Scientist: The target is a sulfurtransferase from Methylomonas sp. LL1, possibly a single domain of it: MLMVDGVVLETSADGFLRDARQWDQKVAEELARSCGIELCPAHWEILLFIRDYYFQFQHLPNARMFASAIRKKLGEDKAGSRYLQKLFPDGPLKYACKLAGLPKPPTCL

The starting nanobody, numbered sequentially like the target, is: QVQLVESGGGLVQAGGSLRLACIASGRTSRVVSYAWFRQAPGKEREFVAAIYAFVPLTYYGESVKGRFTISRDNAKNTVYLQMNRLKPEDTAVYFCAARRSLSGAITDPSSYDFWGQGTQVTVSS

Predicted starting complex, target first:
């Protein structure tokens, strides 16, 4: 469960938001805080991008597609594994999806 | 609660440039993104460009990528569309739109809650 502005939002046991349409800036900040992350503009850029990807294509990218899509949209300097790991430790796609209020990505994709 | 007023449309020769402006007023603090859409006679409304209100992330329709630039002046609550190398097929009514929800695709007109009345752009050959 996640509480934002007095509203209780349903989350999975590992903290993924159940309804992506309930996500907003305050929900994102609370999700990030629960993971020890303070959102900066670099985080927001990635979170919004992956949400736009999800709503446009009606599915999540796999890890390879994630990096490739970031490279195409945001540039090579932001698609590197070091850059992404710095923003989202322990699996950038998984944490980006979690903080973006999206479904948990499949582990092997 | 959000009013959008477009300006800057007009007649221009092919190859020319125009800059559209969209002045937002009312309760704009909740707006999360702005977009431009266009509609030519007898055609469906087409996505042109979008910009987020709180990060410099932009999107462009394929037919305008590289020629059009969306930007925002937060102090003036104004969104701009710089249109370069205009072609006759860019002729349309251009609409400014705003949304308050981060649900739905940023390119989908149904995601947008507020619309301007539109400004005519005509590109002559």
């Amino acid at each position: 469960m996640l509480m934002v502005d007095g509203v209780v939002l349903e989350t999975s046991a590992d903290g993924f938001l159940r309804d992506a349409r309930q996500w907003d800036q305050k929900v994102a900040e609370e999700l990030a805080r629960s993971c020890g992350i303070e959102l900066c503009p670099a985080h927001w850029e990635i979170l919004l991008f992956i949400r736009d990807y999800y709503f446009q294509f009606q599915h999540l990218p796999n890890a390879r597609m994630f990096a490739s899509a970031i490279r195409k949209k945001l540039g090579e300097d932001k698609a590197g594994s070091r850059y992404l790991q710095k923003l989202f430790p322990d699996g950038p796609l998984k944490y980006a999806c979690k903080l973006a209020g999206l479904p948990k990505p499949p582990t092997c994709l | 609660q959000v009013q959008l007023v477009e300006s800057g449309g007009g007649l221009v020769q092919a190859g020319g440039s125009l800059r559209l402006a969209c002045i937002a007023s009312g309760r704009t603090s909740r707006v999360v993104s702005y977009a431009w859409f266009r509609q030519a006679p007898g055609k469906e409304r087409e996505f042109v460009a979008a910009i987020y209100a709180f990060v410099p992330l932009t999107y462009y329709g394929e037919s305008v990528k590289g020629r059009f630039t969306i930007s925002r002046d937060n102090a003036k609550n104004t969104v701009y569309l710089q249109m370069n190398r205009l072609k006759p097929e860019d002729t349309a009514v251009y609409f400014c739109a705003a949304r308050r929800s981060l649900s739905g695709a940023i390119t989908d007109p149904s995601s947008y809650d507020f619309w301007g009345q539109g400004t005519q752009v005509t590109v002559s050959s």

Colleague: Every structure here is predicted, and every verdict on binding is computed from those structures rather than measured.

Scientist: What happens with lysine in place of the binder's Leu57 and isoleucine in place of Thr58, both in CDR2?

Colleague: Predicted affinity decreases sharply. Lys57 forms a salt bridge with target Glu45, but gives up leucine's packing against Leu48 and Lys73 and lies near the target's like-charged Lys78. Position 58 loses its backbone hydrogen bond to Lys73, while binder Tyr52 and Tyr59 lose their hydrogen bonds to target Asp52. Either edit could be responsible.

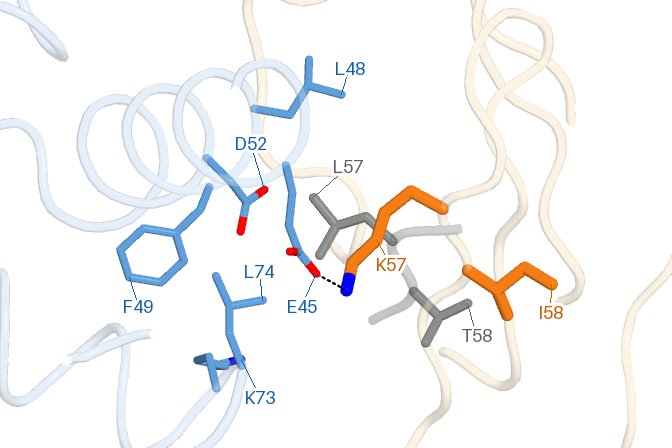
Lys57 and Ile58 near target Glu45, Leu48 and Lys73, with old side chains gray, new ones orange and target residues blue. The close-ups each come from a single predicted structure, whose polar contacts are dashed; a bond that most other predictions lack is treated as absent in the text.

Scientist: And tyrosines in place of both Phe54 in CDR2 and Ser103 in CDR3?

Colleague: Predicted binding is essentially unchanged, so the starting design stays. Tyr54 lacks phenylalanine's contacts with target Gln25, Trp44 and Leu48. Tyr103 trades a hydrogen bond to the backbone of target Arg21 for added packing against Ala20 and Phe55. Gains and losses may cancel.

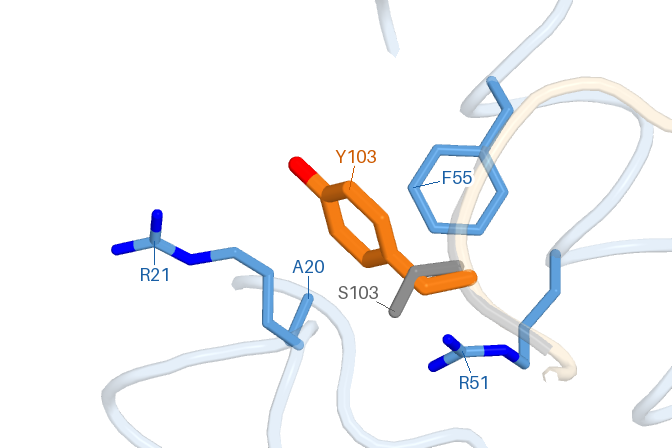
Tyrosine in place of Ser103, beside target Ala20, Arg21 and Phe55.

Scientist: What about threonine in place of Ser103?

Colleague: Predicted affinity increases, and this mutant becomes the running best. Threonine keeps serine's packing and hydrogen bond at target Arg21 and also reaches Phe55. Its extra methyl group probably adds nonpolar contact without sacrificing the hydroxyl.

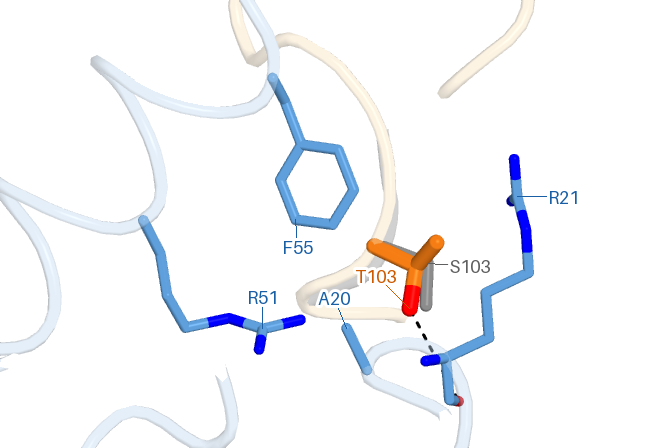
Threonine in place of Ser103, with target Arg21, Arg51 and Phe55.

Scientist: Suppose we have serine in place of Leu102 and glycine in place of Thr103.

Colleague: That pair is predicted to destabilize the complex greatly. Ser102 adds a hydrogen bond to target Arg51 but loses leucine's contacts with Trp23 and Leu48, and Gly103 only grazes the surface. A new salt bridge from binder Arg30 to target Asp24 does not compensate. Glycine may loosen the loop, though the two edits cannot be separated here.

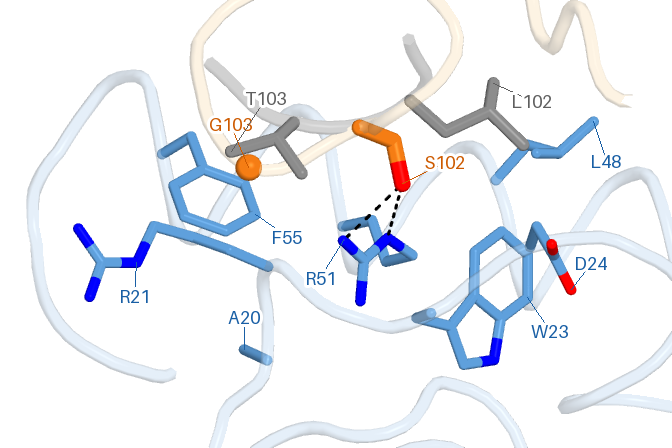
Ser102 and Gly103 among target Arg21, Trp23, Leu48, Arg51 and Phe55.

Scientist: How does tryptophan in place of Phe54 fare?

Colleague: Predicted affinity stays about level. The larger ring meets the same target residues, Gln25, Trp44 and Leu48. Elsewhere, binder Leu57 gains contact with target Phe49, while binder Leu102 and Ile106 lose some packing. The extra aromatic surface seems to bring no net benefit.

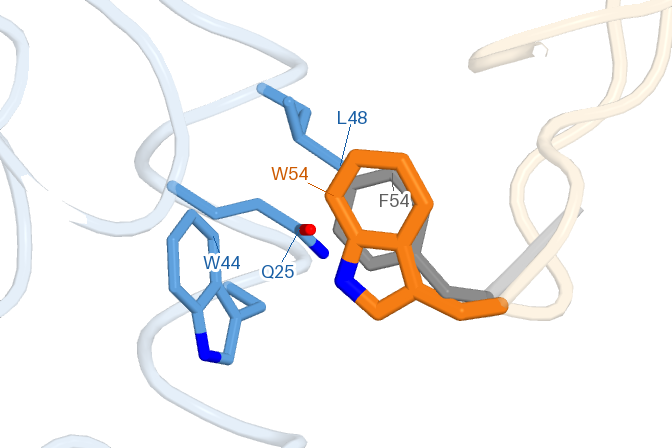
Tryptophan in place of Phe54, with target Gln25, Trp44 and Leu48.

Scientist: And proline in place of Thr103?

Colleague: Predicted binding is strongly reduced. Proline still rests against target Arg21, but the hydrogen bond to its backbone disappears, and neither position 103 nor binder Ala105 packs against target Phe55. Proline lacks both a hydroxyl and a backbone NH and restricts the loop's shape, any of which could matter.

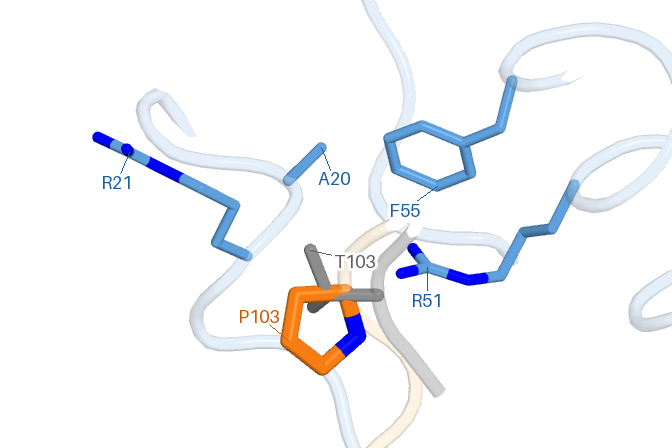
Proline in place of Thr103, near target Arg21 and Phe55.

Scientist: What does alanine in place of Leu102 do?

Colleague: It is predicted to stabilize the complex, and joins Thr103 in the running best. Alanine keeps the backbone hydrogen bond to target Arg51 while giving up Trp23 and Leu48, and binder Phe54, Ala105 and Ile106 also lose contacts. However, Thr103 gains a hydrogen bond to Arg51. Perhaps the smaller side chain lets the loop settle more favorably.

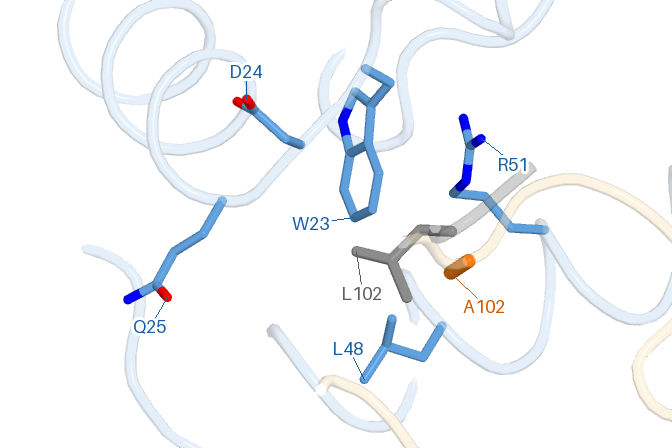
Alanine in place of Leu102, with target Trp23, Leu48 and Arg51.

Scientist: Next, alanine in place of Val32 in CDR1, with isoleucine in place of Phe54?

Colleague: Predicted binding is improved, and both edits carry forward. In the Ala102 design, Phe54 has no persistent target contact, whereas Ile54 packs against target Trp44. Binder Val55 also meets target Pro41, and binder Ser101 hydrogen bonds to the backbone of target Trp23. Position 32 makes no steady contact either way, but could act indirectly, so neither edit gets sole credit.

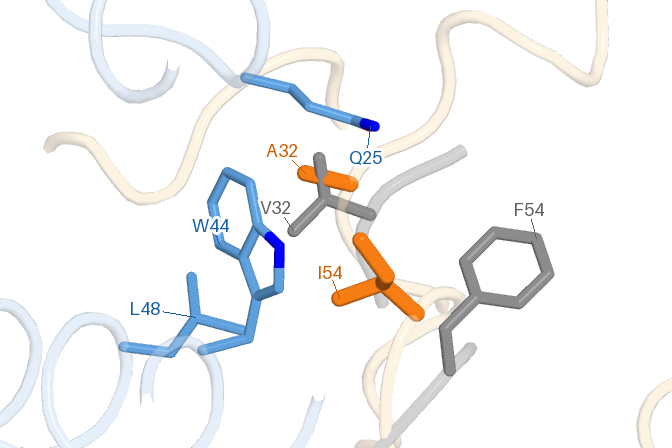
Ile54 and Ala32, shown with target Gln25, Trp44 and Leu48.

Scientist: What about proline in place of Ala105, in CDR3?

Colleague: There is no appreciable change in predicted affinity. Proline packs against target Phe55, which alanine only brushes, and binder Val55 reaches target Glu45. These added contacts apparently contribute little.

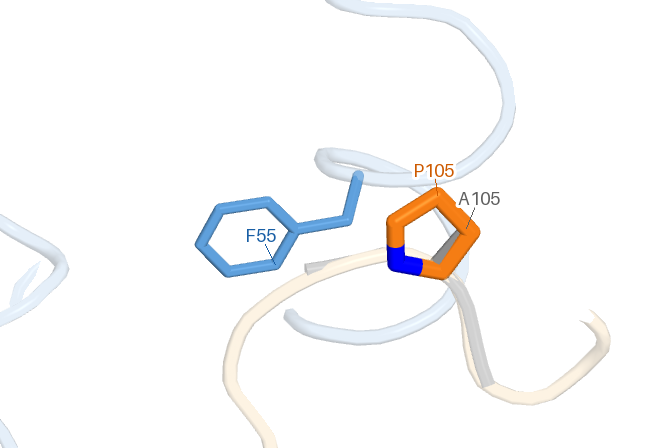
Proline in place of Ala105, beside target Phe55.

Scientist: And that same proline together with alanine in place of Ser33, in CDR1?

Colleague: Again, predicted binding is effectively unchanged, and neither edit is kept. Pro105 meets target Phe55 as before, while neither serine nor alanine at position 33 holds a steady contact with the target.

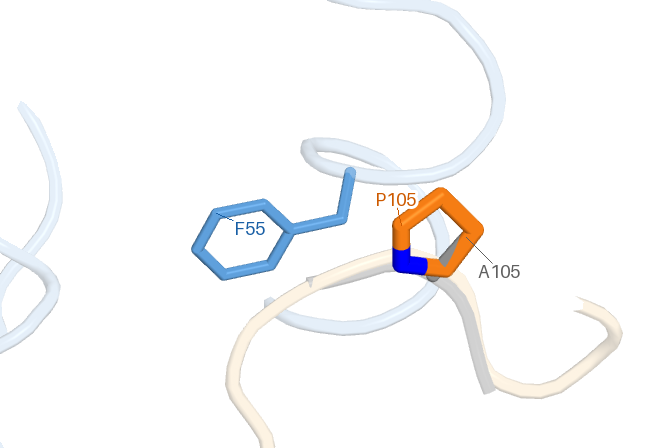
Proline in place of Ala105 in the double mutant, beside target Phe55.

Scientist: What follows from asparagine in place of the binder's Tyr52, in CDR2?

Colleague: Predicted affinity decreases steeply. Tyrosine packs against target Leu48 and Asp52 and hydrogen bonds to that aspartate. Asparagine retains only the Leu48 contact. Although it can donate hydrogen bonds, it is probably too short to span both residues.

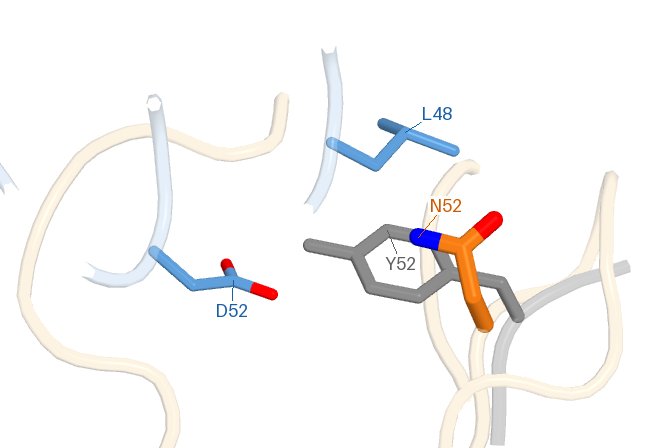
Asparagine in place of binder Tyr52, with target Leu48 and Asp52.

Scientist: And alanine in place of Leu57?

Colleague: This mutant is predicted to destabilize the complex severely. Leucine lies against target Leu48, Phe49 and Lys73, and alanine holds none of them. Target Asp52 also loses its packing with Tyr52 and its hydrogen bond from Tyr59, suggesting that leucine helps seat the binder's neighboring tyrosines.

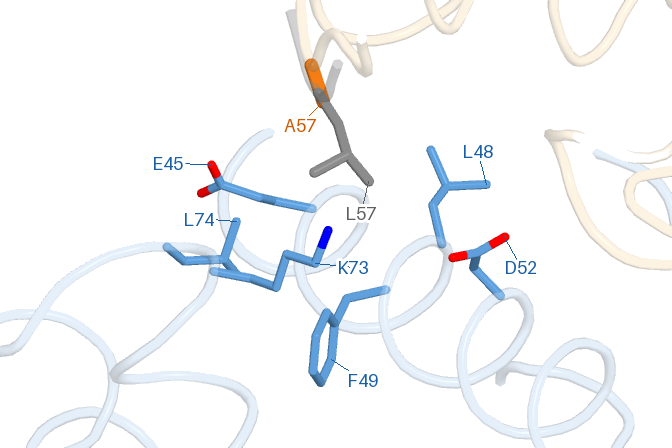
Alanine in place of Leu57, with target Leu48, Phe49, Asp52 and Lys73.

Scientist: How about arginine in place of Ile106, in CDR3?

Colleague: Predicted affinity is about the same, so Ile106 stays. Where isoleucine hardly reaches target Asp52, arginine forms a salt bridge with it and hydrogen bonds to target Gln56. But binder Arg99 loses its own salt bridge to Asp52, so one arginine may simply be replacing the other.

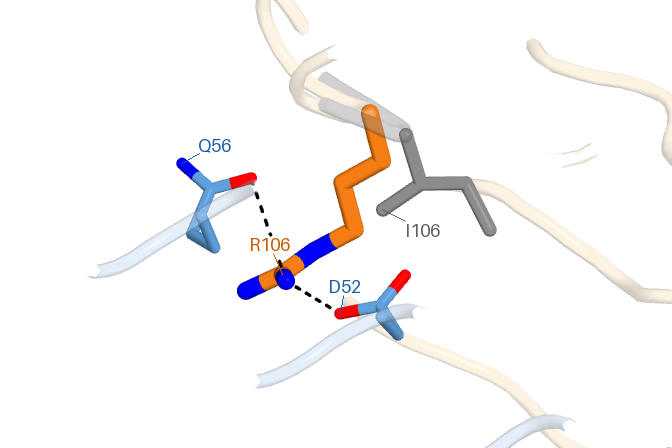
Arginine in place of Ile106, near target Asp52 and Gln56.

Scientist: What about valines in place of both Ile54 and Leu57?

Colleague: Predicted binding is reduced. Val54 still meets target Trp44, but Val57 contacts target Glu45 and Leu74 instead of Leu48, Phe49 and Lys73. Binder Tyr59 also loses its hold on target Asp52, and new contacts from binder Arg30 and Tyr52 do not offset the losses. Position 57 looks the likelier cause, though this mutant doesn't isolate it.

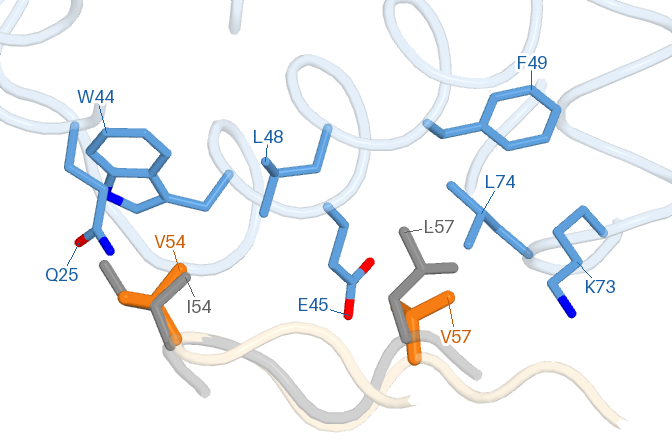
Val54 and Val57 with target Trp44, Glu45, Leu48, Phe49 and Leu74.

Scientist: And phenylalanine in place of Leu57?

Colleague: Predicted affinity decreases by a wide margin. The ring keeps leucine's target partners, Leu48, Phe49 and Lys73, and adds Leu74, so the contacts don't explain the result. A flat, bulky ring may fit this spot less comfortably than leucine.

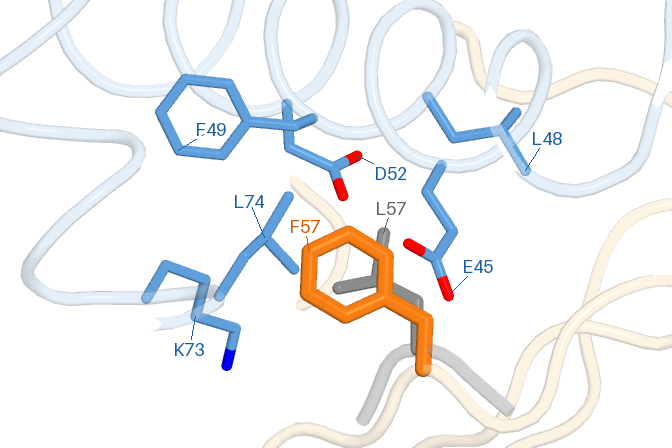
Phenylalanine in place of Leu57, among target Leu48, Phe49, Lys73 and Leu74.

Scientist: What does asparagine in place of Ser101, in CDR3, do?

Colleague: It leaves predicted binding roughly unchanged and is not kept. Serine's hydrogen bond to the backbone of target Trp23 gives way to glancing contact with Trp23 and Asp24. That bond seems dispensable, perhaps because water can satisfy the same groups.

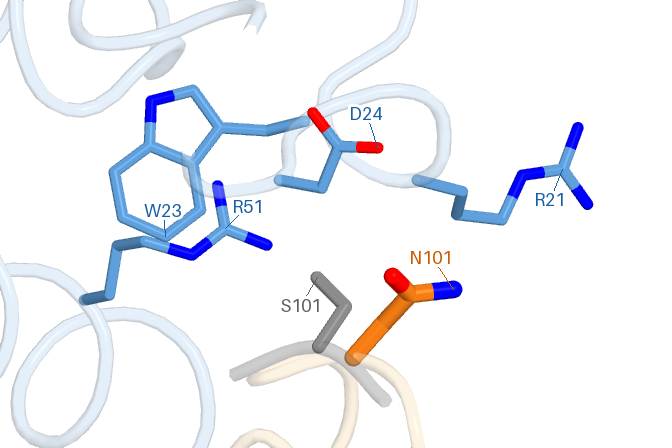
Asparagine in place of Ser101, near target Trp23 and Asp24.

Scientist: And aspartate in place of the binder's Tyr52?

Colleague: That edit is predicted to destabilize the complex. The new side chain touches target Leu48 but loses tyrosine's packing and hydrogen bond with target Asp52. Binder Tyr59 loses its hydrogen bond there too, and Leu57 leaves target Leu48 and Phe49. As with asparagine, short reach and the missing ring are plausible causes.

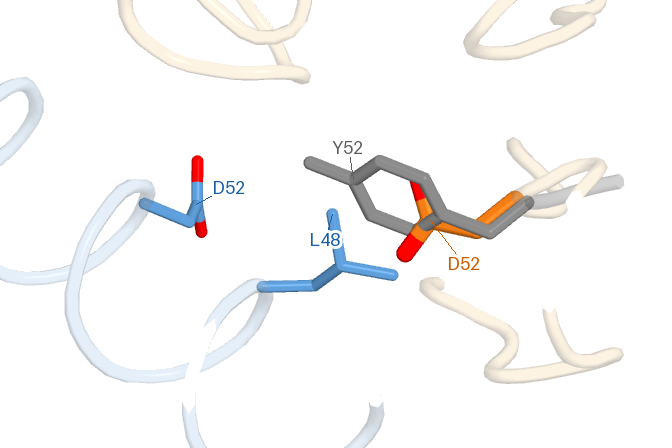
Aspartate in place of binder Tyr52, with target Leu48 and Asp52.

Scientist: What about phenylalanine in place of Tyr59 in CDR2, with glutamine in place of Gly104 in CDR3?

Colleague: Predicted affinity decreases. Phe59 still packs against target Asp52 and Lys73 but has no hydroxyl to bond with the aspartate. Gln104, like glycine, only skims target Phe55. Binder Ser101 and Thr103 also lose hydrogen bonds, and Thr103 leaves Phe55, so the missing hydroxyl may be only part of the cause.

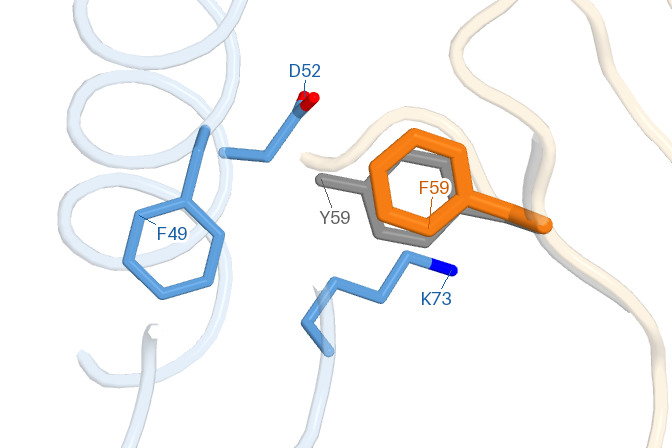
Phenylalanine in place of Tyr59, with target Phe49, Asp52 and Lys73.

Scientist: Which design is best overall?

Colleague: The one carrying Ala32, Ile54, Ala102 and Thr103. Its predicted binding is greatly improved over the start, and its interface is modelled with confidence: QVQLVESGGGLVQAGGSLRLACIASGRTSRVASYAWFRQAPGKEREFVAAIYAIVPLTYYGESVKGRFTISRDNAKNTVYLQMNRLKPEDTAVYFCAARRSATGAITDPSSYDFWGQGTQVTVSS

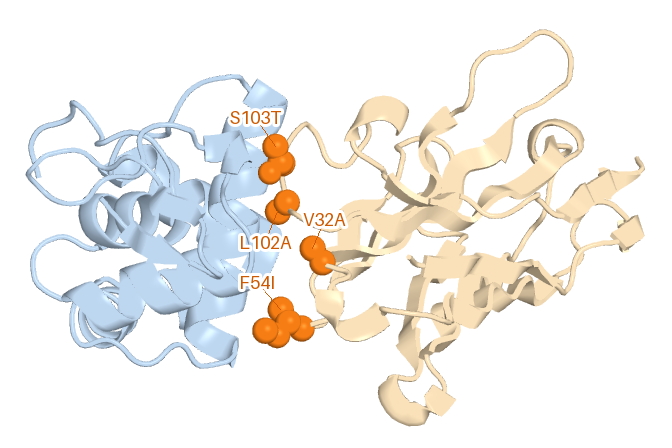
The final complex, with the target pale blue, the binder pale orange and side chains that differ from the start as orange spheres.

Scientist: So what does this target want from a binder?

Colleague: In CDR2, the predictions favor tyrosines at 52 and 59, both hydrogen bonding to target Asp52, and leucine at 57 against target Leu48, Phe49 and Lys73. Position 54 seems more tolerant, with hydrophobic isoleucine meeting target Trp44 in the best design. In CDR3, they favor a small alanine at 102, its backbone bonded to target Arg51, and threonine at 103, which combines hydrogen bonding with packing against target Arg21 and Phe55.

They disfavor short polar residues at binder position 52, a smaller or aromatic residue at 57, and proline at 103. Lys57, Phe59 and Gly103 are also suspect, though each appears only alongside another edit. Extra contacts at 105 or 106 bring no predicted gain, so a close fit at the central positions appears to matter more than touching more of the target.